# Mutating a nanobody against a PqqD family protein

The starting design is a 120-residue nanobody (VHH) facing a PqqD family protein from Alphaproteobacteria. All structures and binding outcomes here come from computational prediction, not measurement.

Target sequence: MPNAPISESSTSSRNPALIATEVDGEVVMMHLDLGRYFGLDSIATDIWKRLETPMTFAALIDGLQADYEAERAVIAADVARLLAEMADKGLVALG

Starting nanobody: QVQLQESGGGLVQPGGSLRLSCTASESIPGVVSRGWYRQISGKERELVARIIIRENRTDYSDSVKGRFTITRDNTKNTVYLQMNSLKRGDTAVYYCNALVHHLSIYELIWGQGTQVTVSS

A model of the two together, with the target as the first chain:
Amino acid sequence: MPNAPISESSTSSRNPALIATEVDGEVVMMHLDLGRYFGLDSIATDIWKRLETPMTFAALIDGLQADYEAERAVIAADVARLLAEMADKGLVALG
Amino acid sequence: QVQLQESGGGLVQPGGSLRLSCTASESIPGVVSRGWYRQISGKERELVARIIIRENRTDYSDSVKGRFTITRDNTKNTVYLQMNSLKRGDTAVYYCNALVHHLSIYELIWGQGTQVTVSS
């Protein structure tokens, strides 16, 4: 379920309750308290790595736009959907 | 969130049969595979059988080939493990799982397990 729309100033941060490691360039993780197991494909892994420190949505999109050949609006839409799903799964927190 | 519920475990004689069921609490968008694993006492959890959904392909461990059959009823969100010609070495806790891929996130979901005991 989507929460409130993600604004340009919304901050995303990793959930510190996760244990994460990288296998063959993709992040795998376990939520210790819930006993749940997750993995991220290459795009989600990239975003996860960028969130080593909390970032605003605008900063995240700007960084991705510099590295990917896509219009900013397309990147923003896809990332907003992904962040909402990551938040729903308890992988990140949205501010 | 999706939960998996196993049923059908129990006590059976060598040479007998059992059918295990694993029902998901709701339809699983993005399901990649549904499978059965087992943990024989004192050993690590091992694959028994798996369906790769997109390819409708089944994989079996060598120890169960020809004796066990995995099938799926998508209308009931259920996978089955038909276990025939059971041996004492098949005694284990059987777990079902689902691997889900949605929006670049993989999730591995496990059931709580059901005991199968093959003994006379």

Numbering is sequential along each chain, without an antibody scheme. The nanobody's CDR3 loop lies along a target strand, with S104, Y106 and L108 making backbone hydrogen bonds to target D41, G39 and Y37, respectively. Binder I105 sits among hydrophobic target side chains, L103 rests against target E85, and E107 forms salt bridges with target R36 and K89. From the framework, Q1 hydrogen-bonds to target R36 and W110 leans on target Y37.

Each mutant is built on and compared with the template, meaning the best design so far.

## Y106F

Y106F in the binder sharply weakens predicted binding. Y106 lies against target G39 and shares a backbone hydrogen bond with it, while the mutant has no reliable placement. Phenylalanine lacks only the hydroxyl, so that group may matter, though these contacts don't show why.

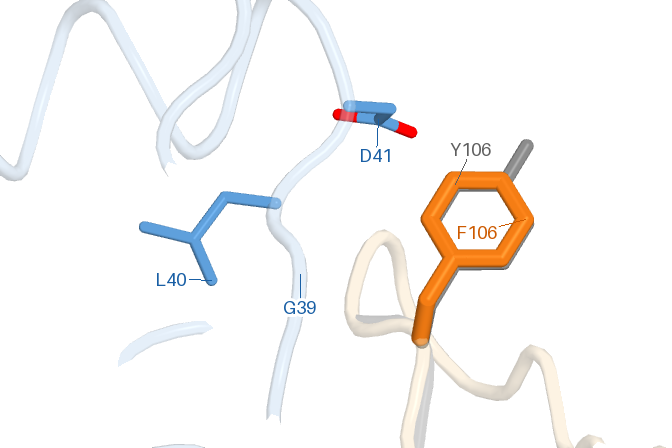
Y106F near target G39, L40 and D41, with the old side chain gray, the new one orange and target residues blue. Throughout, dashed lines are the polar contacts of just the one model drawn; some don't hold up in repeat predictions, and the text doesn't count them.

## H102K and S104R

With H102K and S104R on the binder, predicted binding goes up. H102 only grazes target E85, whereas K102 lies against it and forms a salt bridge. R104 keeps the backbone bond to target D41, replaces serine's other hydrogen bond with a salt bridge, and reaches target I43 and L82.

Long, positive side chains plausibly suit these two acidic spots, although their separate contributions are unknown. This mutant becomes the template.

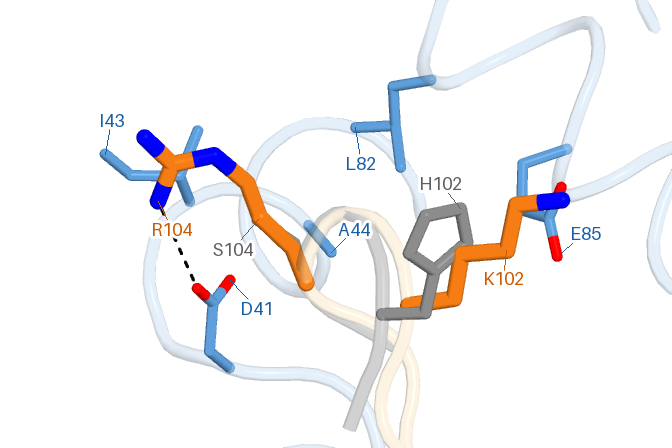
H102K and S104R beside target D41, I43, L82 and E85.

## I105W and Y106R

In simulations, the I105W/Y106R mutant binds far less favorably than the template. I105 normally nestles among target L40, L82, E85, M86 and L91, and the mutant finds no dependable pose. Tryptophan may be too bulky there, but losing Y106 could be enough by itself.

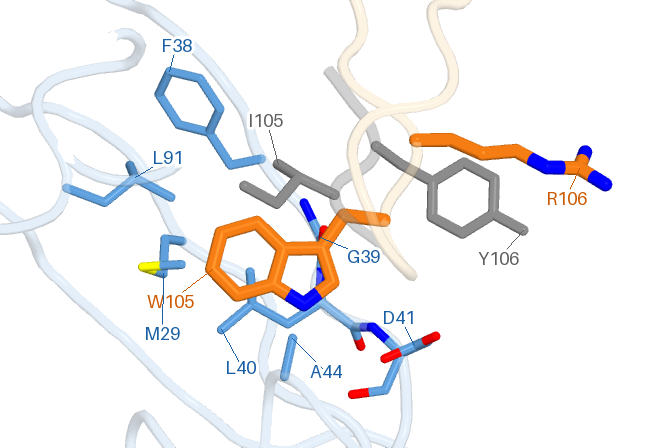
I105W and Y106R laid onto the earlier design's pose, near target G39, L40, D41 and L91.

## I28L and G30R

Once I28L and G30R are made, the binder is expected to grip more tightly than the template. Neither CDR1 position has a lasting target contact before or after, so contacts don't explain the gain. Replacing a flexible glycine might steady the loop, but that is a guess. Both mutations join the template.

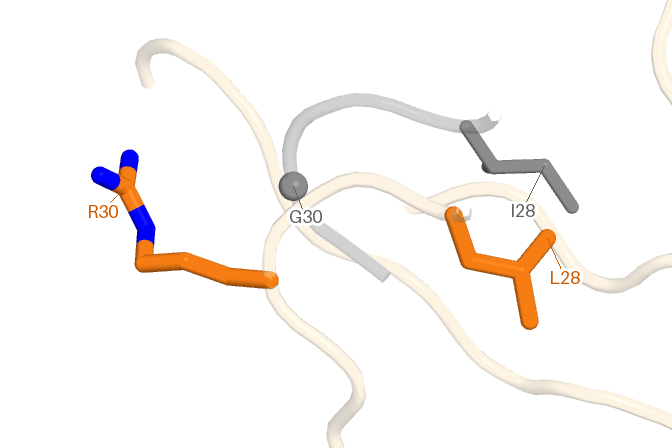
I28L and G30R, with no target residue close enough to draw.

## R104K and I105L

R104K with I105L is predicted to make the binder much less potent at binding. No trustworthy pose remains to replace R104's salt bridge to target D41 or I105's hydrophobic contacts. Lysine keeps the charge but lacks arginine's broad hydrogen-bonding head, and leucine moves the branch point. Either difference could spoil a close fit.

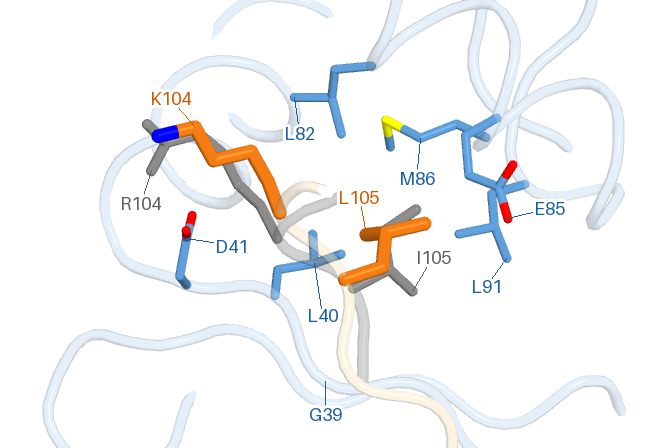
R104K and I105L near target L40, D41, L82, M86 and L91.

## K102H and R104S

K102H and R104S in the binder weaken predicted binding. Restoring these starting residues removes the salt bridges to target E85 and D41, along with the reach to I43 and L82. S104 still hydrogen-bonds to D41. The reversal supports the value of the lysine and arginine as a pair, and the template keeps both.

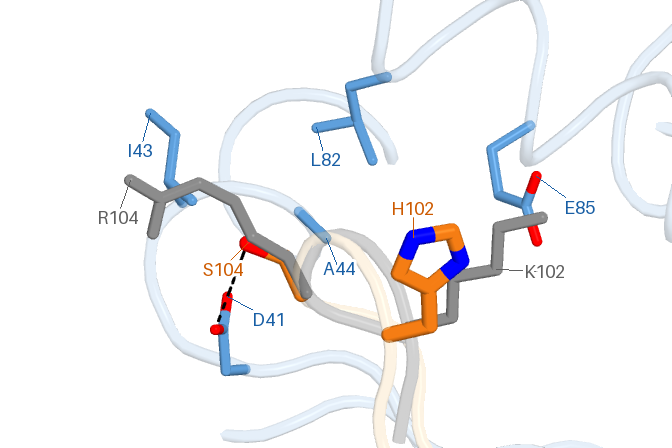
K102H and R104S beside target D41, I43, L82 and E85.

## E107D and L108I

Put E107D and L108I on the binder, and computed binding falls far below the template's. E107 bridges target R36 and K89 while lying against F38, and L108 bonds to the backbone of target Y37. The mutant's placement is uncertain. Aspartate may be too short to span both positive residues, or isoleucine's branch near the backbone may disturb the strand pairing.

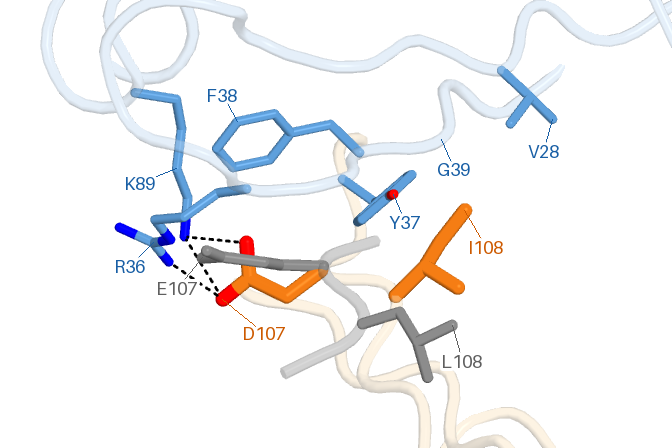
E107D and L108I near target R36, Y37, F38 and K89.

## Y106N and E107Y

The simulated Y106N/E107Y mutant binds much less favorably than the template. It gives up both the ring over target G39 and the negative charge between target R36 and K89, and no convincing pose emerges. Both losses are plausible causes.

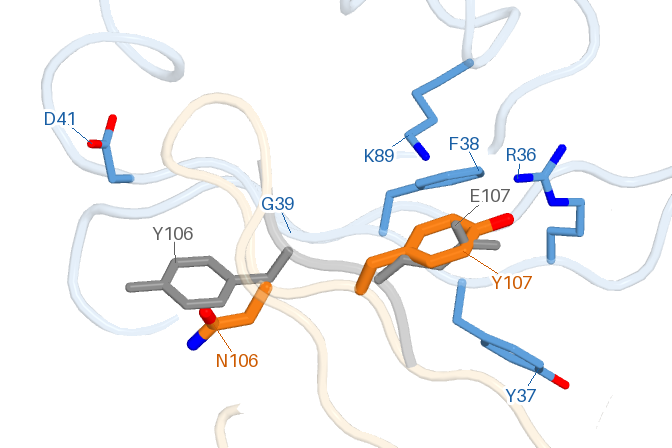
Y106N and E107Y overlaid on the earlier design's pose, near target R36, F38, G39 and K89.

## Y106L and L108V

After Y106L and L108V, the modelled grip is far looser than the template's. The original residues pair with target G39 and Y37 through their backbones. Leucine and valine could in principle do the same, yet the mutant has no settled position. Side chains therefore seem to matter along this stretch too.

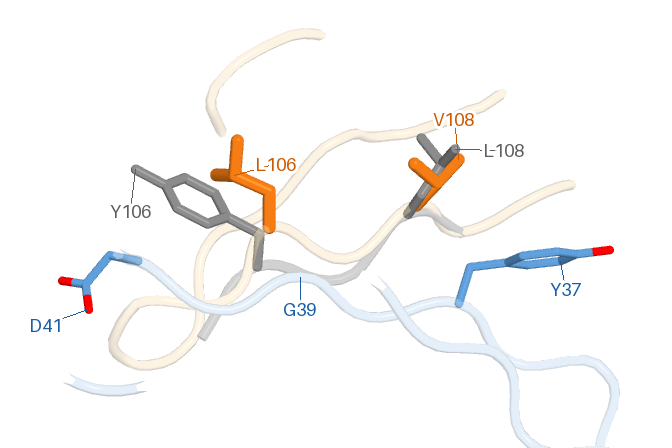
Y106L and L108V placed on the earlier design's pose, near target Y37, G39 and D41.

## R104Q and E107D

R104Q with E107D leaves the binder far less potent in the prediction. Glutamine cannot form arginine's salt bridge to target D41, and aspartate shortens the reach toward target R36 and K89. With no reliable pose and both sites altered, the loss can't be assigned to either.

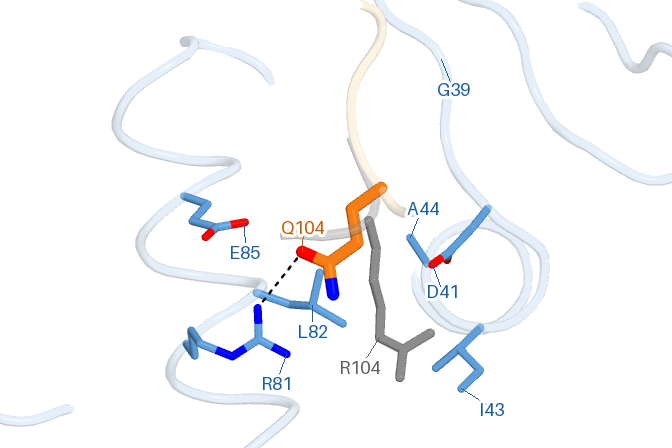
R104Q near target D41, I43, R81, L82 and E85.

## L103I and R104Y

L103I and R104Y in the binder greatly weaken computed binding. L103 rests against target E85 in the template, and R104 pairs with target D41, but the mutant cannot be placed with confidence. A stiff, neutral ring may be a poor substitute for arginine, though the reshaped side chain at 103 could also contribute.

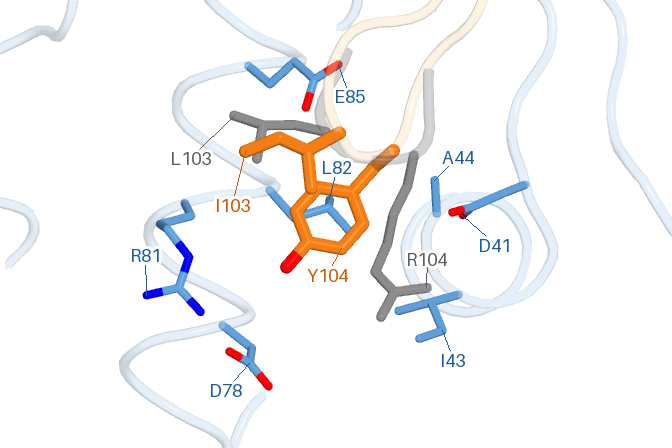
L103I and R104Y near target D41, I43, L82 and E85.

## K102V and R104G

With K102V and R104G on the binder, predicted binding goes down. V102 still touches target E85 and G104 keeps the backbone bond to target D41, but both salt bridges disappear, as do the contacts from 104 to I43 and L82. Elsewhere, binder L103 gains target R81 and I105 loses target L91.

The pose survives with glycine or serine at 104, so arginine is not required for docking. That suggests the partner mutations contribute to the larger losses seen with lysine, glutamine and tyrosine, or that those side chains fit worse than a small one.

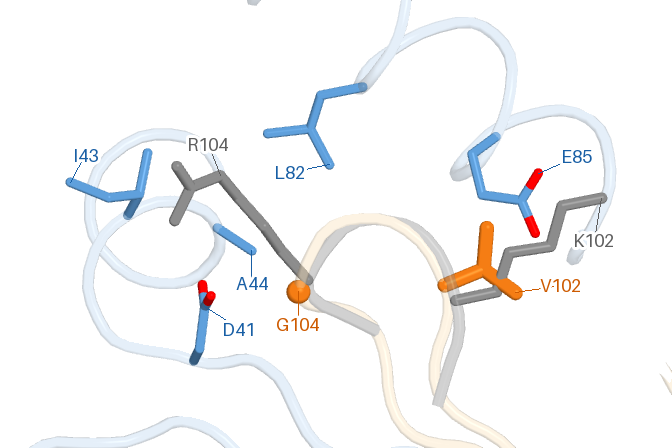
K102V and R104G beside target D41, I43, L82 and E85.

## R54A

In simulations, the R54A mutant binds about as favorably as the template. Neither arginine nor alanine at this CDR2 position holds a contact with the target, which fits the flat result. The template retains R54.

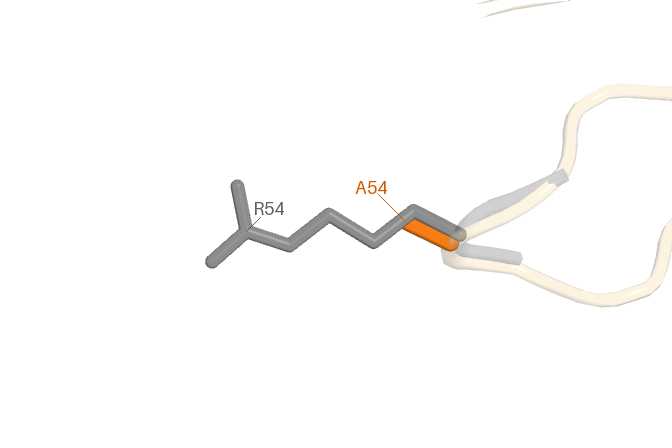
R54A, with no target residue near enough to show.

## H101L

Once H101L is made, the binder is predicted to hold the target more tightly. This mutation comes alone, so the gain is its own, yet neither residue makes a persistent target contact. Leucine might help shape CDR3 for the neighboring residues that do. It is carried into the template.

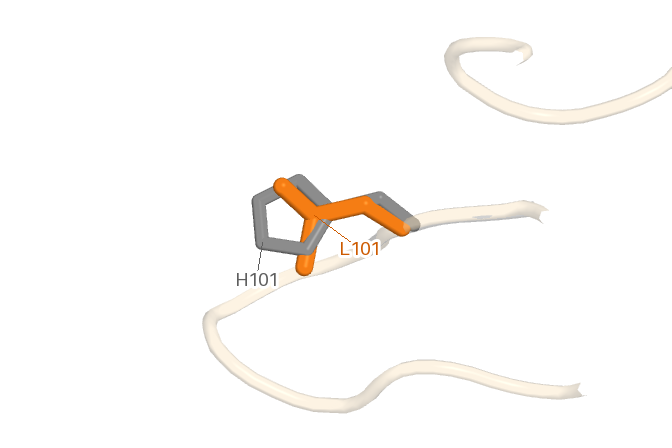
H101L, with no target residue within drawing range.

## E107P and L108G

E107P with L108G is expected to make the binder far less potent. Proline removes the charge facing target R36 and K89 and constrains the backbone, while glycine loosens the position that pairs with target Y37. Both tend to disfavor strands, which may be why no dependable pose is found.

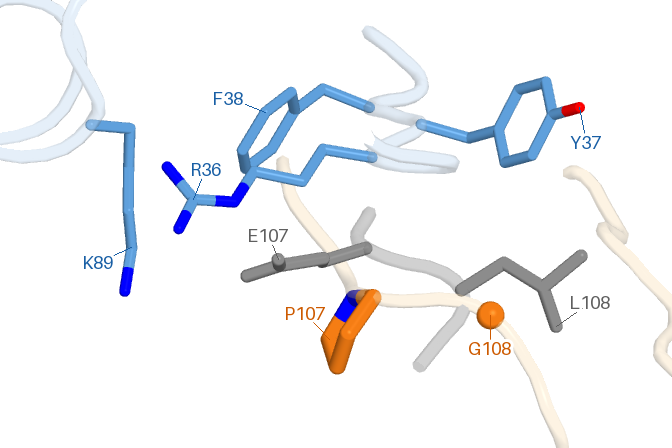
E107P and L108G near target R36, Y37, F38 and K89.

## R104K and L108I

R104K and L108I in the binder strongly weaken modelled binding. They alter both ends of the paired segment, opposite target D41 and Y37, and the pose becomes uncertain. Each also appears in another heavily weakened mutant, but neither is tested alone, so either or both could be responsible.

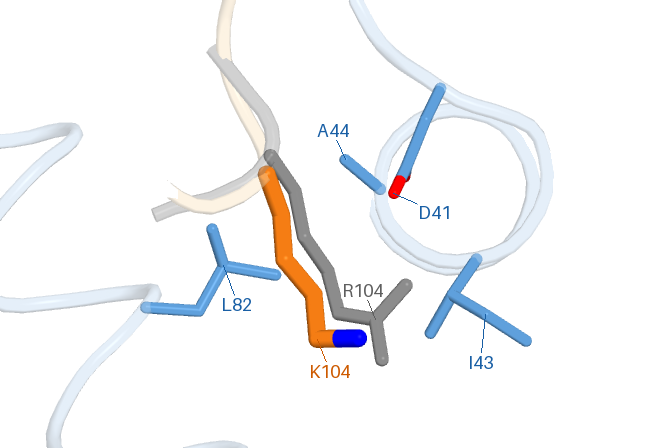
R104K near target D41, I43, A44 and L82.

## I105V and Y106E

With I105V and Y106E on the binder, predicted binding drops steeply and no credible pose remains. Valine offers one less carbon to the patch around target L40, L82 and M86, while glutamate replaces the ring over target G39 with a charge. Since Y106F alone causes a large loss, this says little about valine.

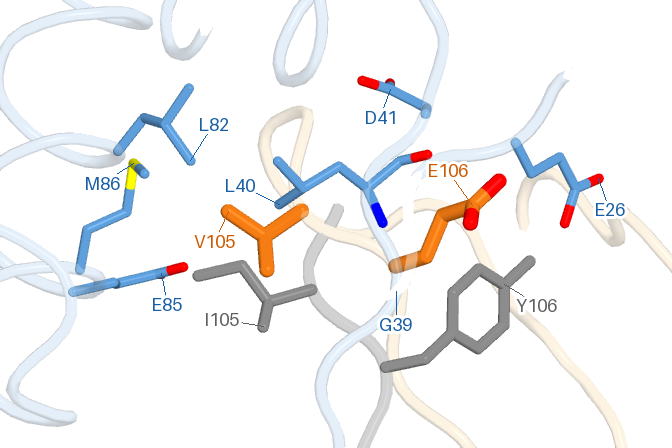
I105V and Y106E near target G39, L40, D41, L82 and M86.

## The resulting design

The best design carries I28L, G30R, H101L, H102K and S104R. It has a confidently modelled interface and is predicted to bind far better than the starting nanobody.

Its sequence: QVQLQESGGGLVQPGGSLRLSCTASESLPRVVSRGWYRQISGKERELVARIIIRENRTDYSDSVKGRFTITRDNTKNTVYLQMNSLKRGDTAVYYCNALVLKLRIYELIWGQGTQVTVSS

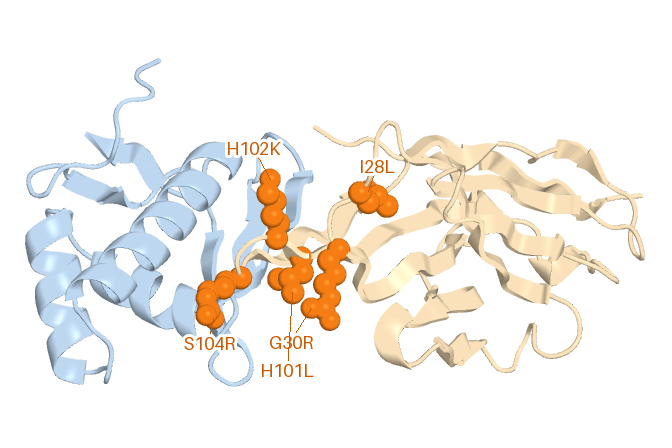
The whole final complex, with the target pale blue, the binder pale orange and side chains that differ from the start as orange spheres.

## What this target wants

The predictions favor a CDR3 that pairs with target D41, G39 and Y37 through the backbones of binder positions 104, 106 and 108. They favor long, positive side chains, K102 and R104, facing target E85 and D41, and a negative E107 between target R36 and K89. I105 supplies a compact hydrophobic group for the patch around target L40, L82, M86 and L91. Y106 covers target G39, where even phenylalanine falls well short.

Binder L103 and L108, with framework Q1 and W110, complete the interface. Away from direct contact, the predictions also favor L101 and the L28/R30 pair, for reasons that remain unclear.

The main thing to avoid is disturbing binder positions 105 to 108, even with similar residues. Every mutant touching that stretch loses much of its predicted binding, although only Y106 is tested alone.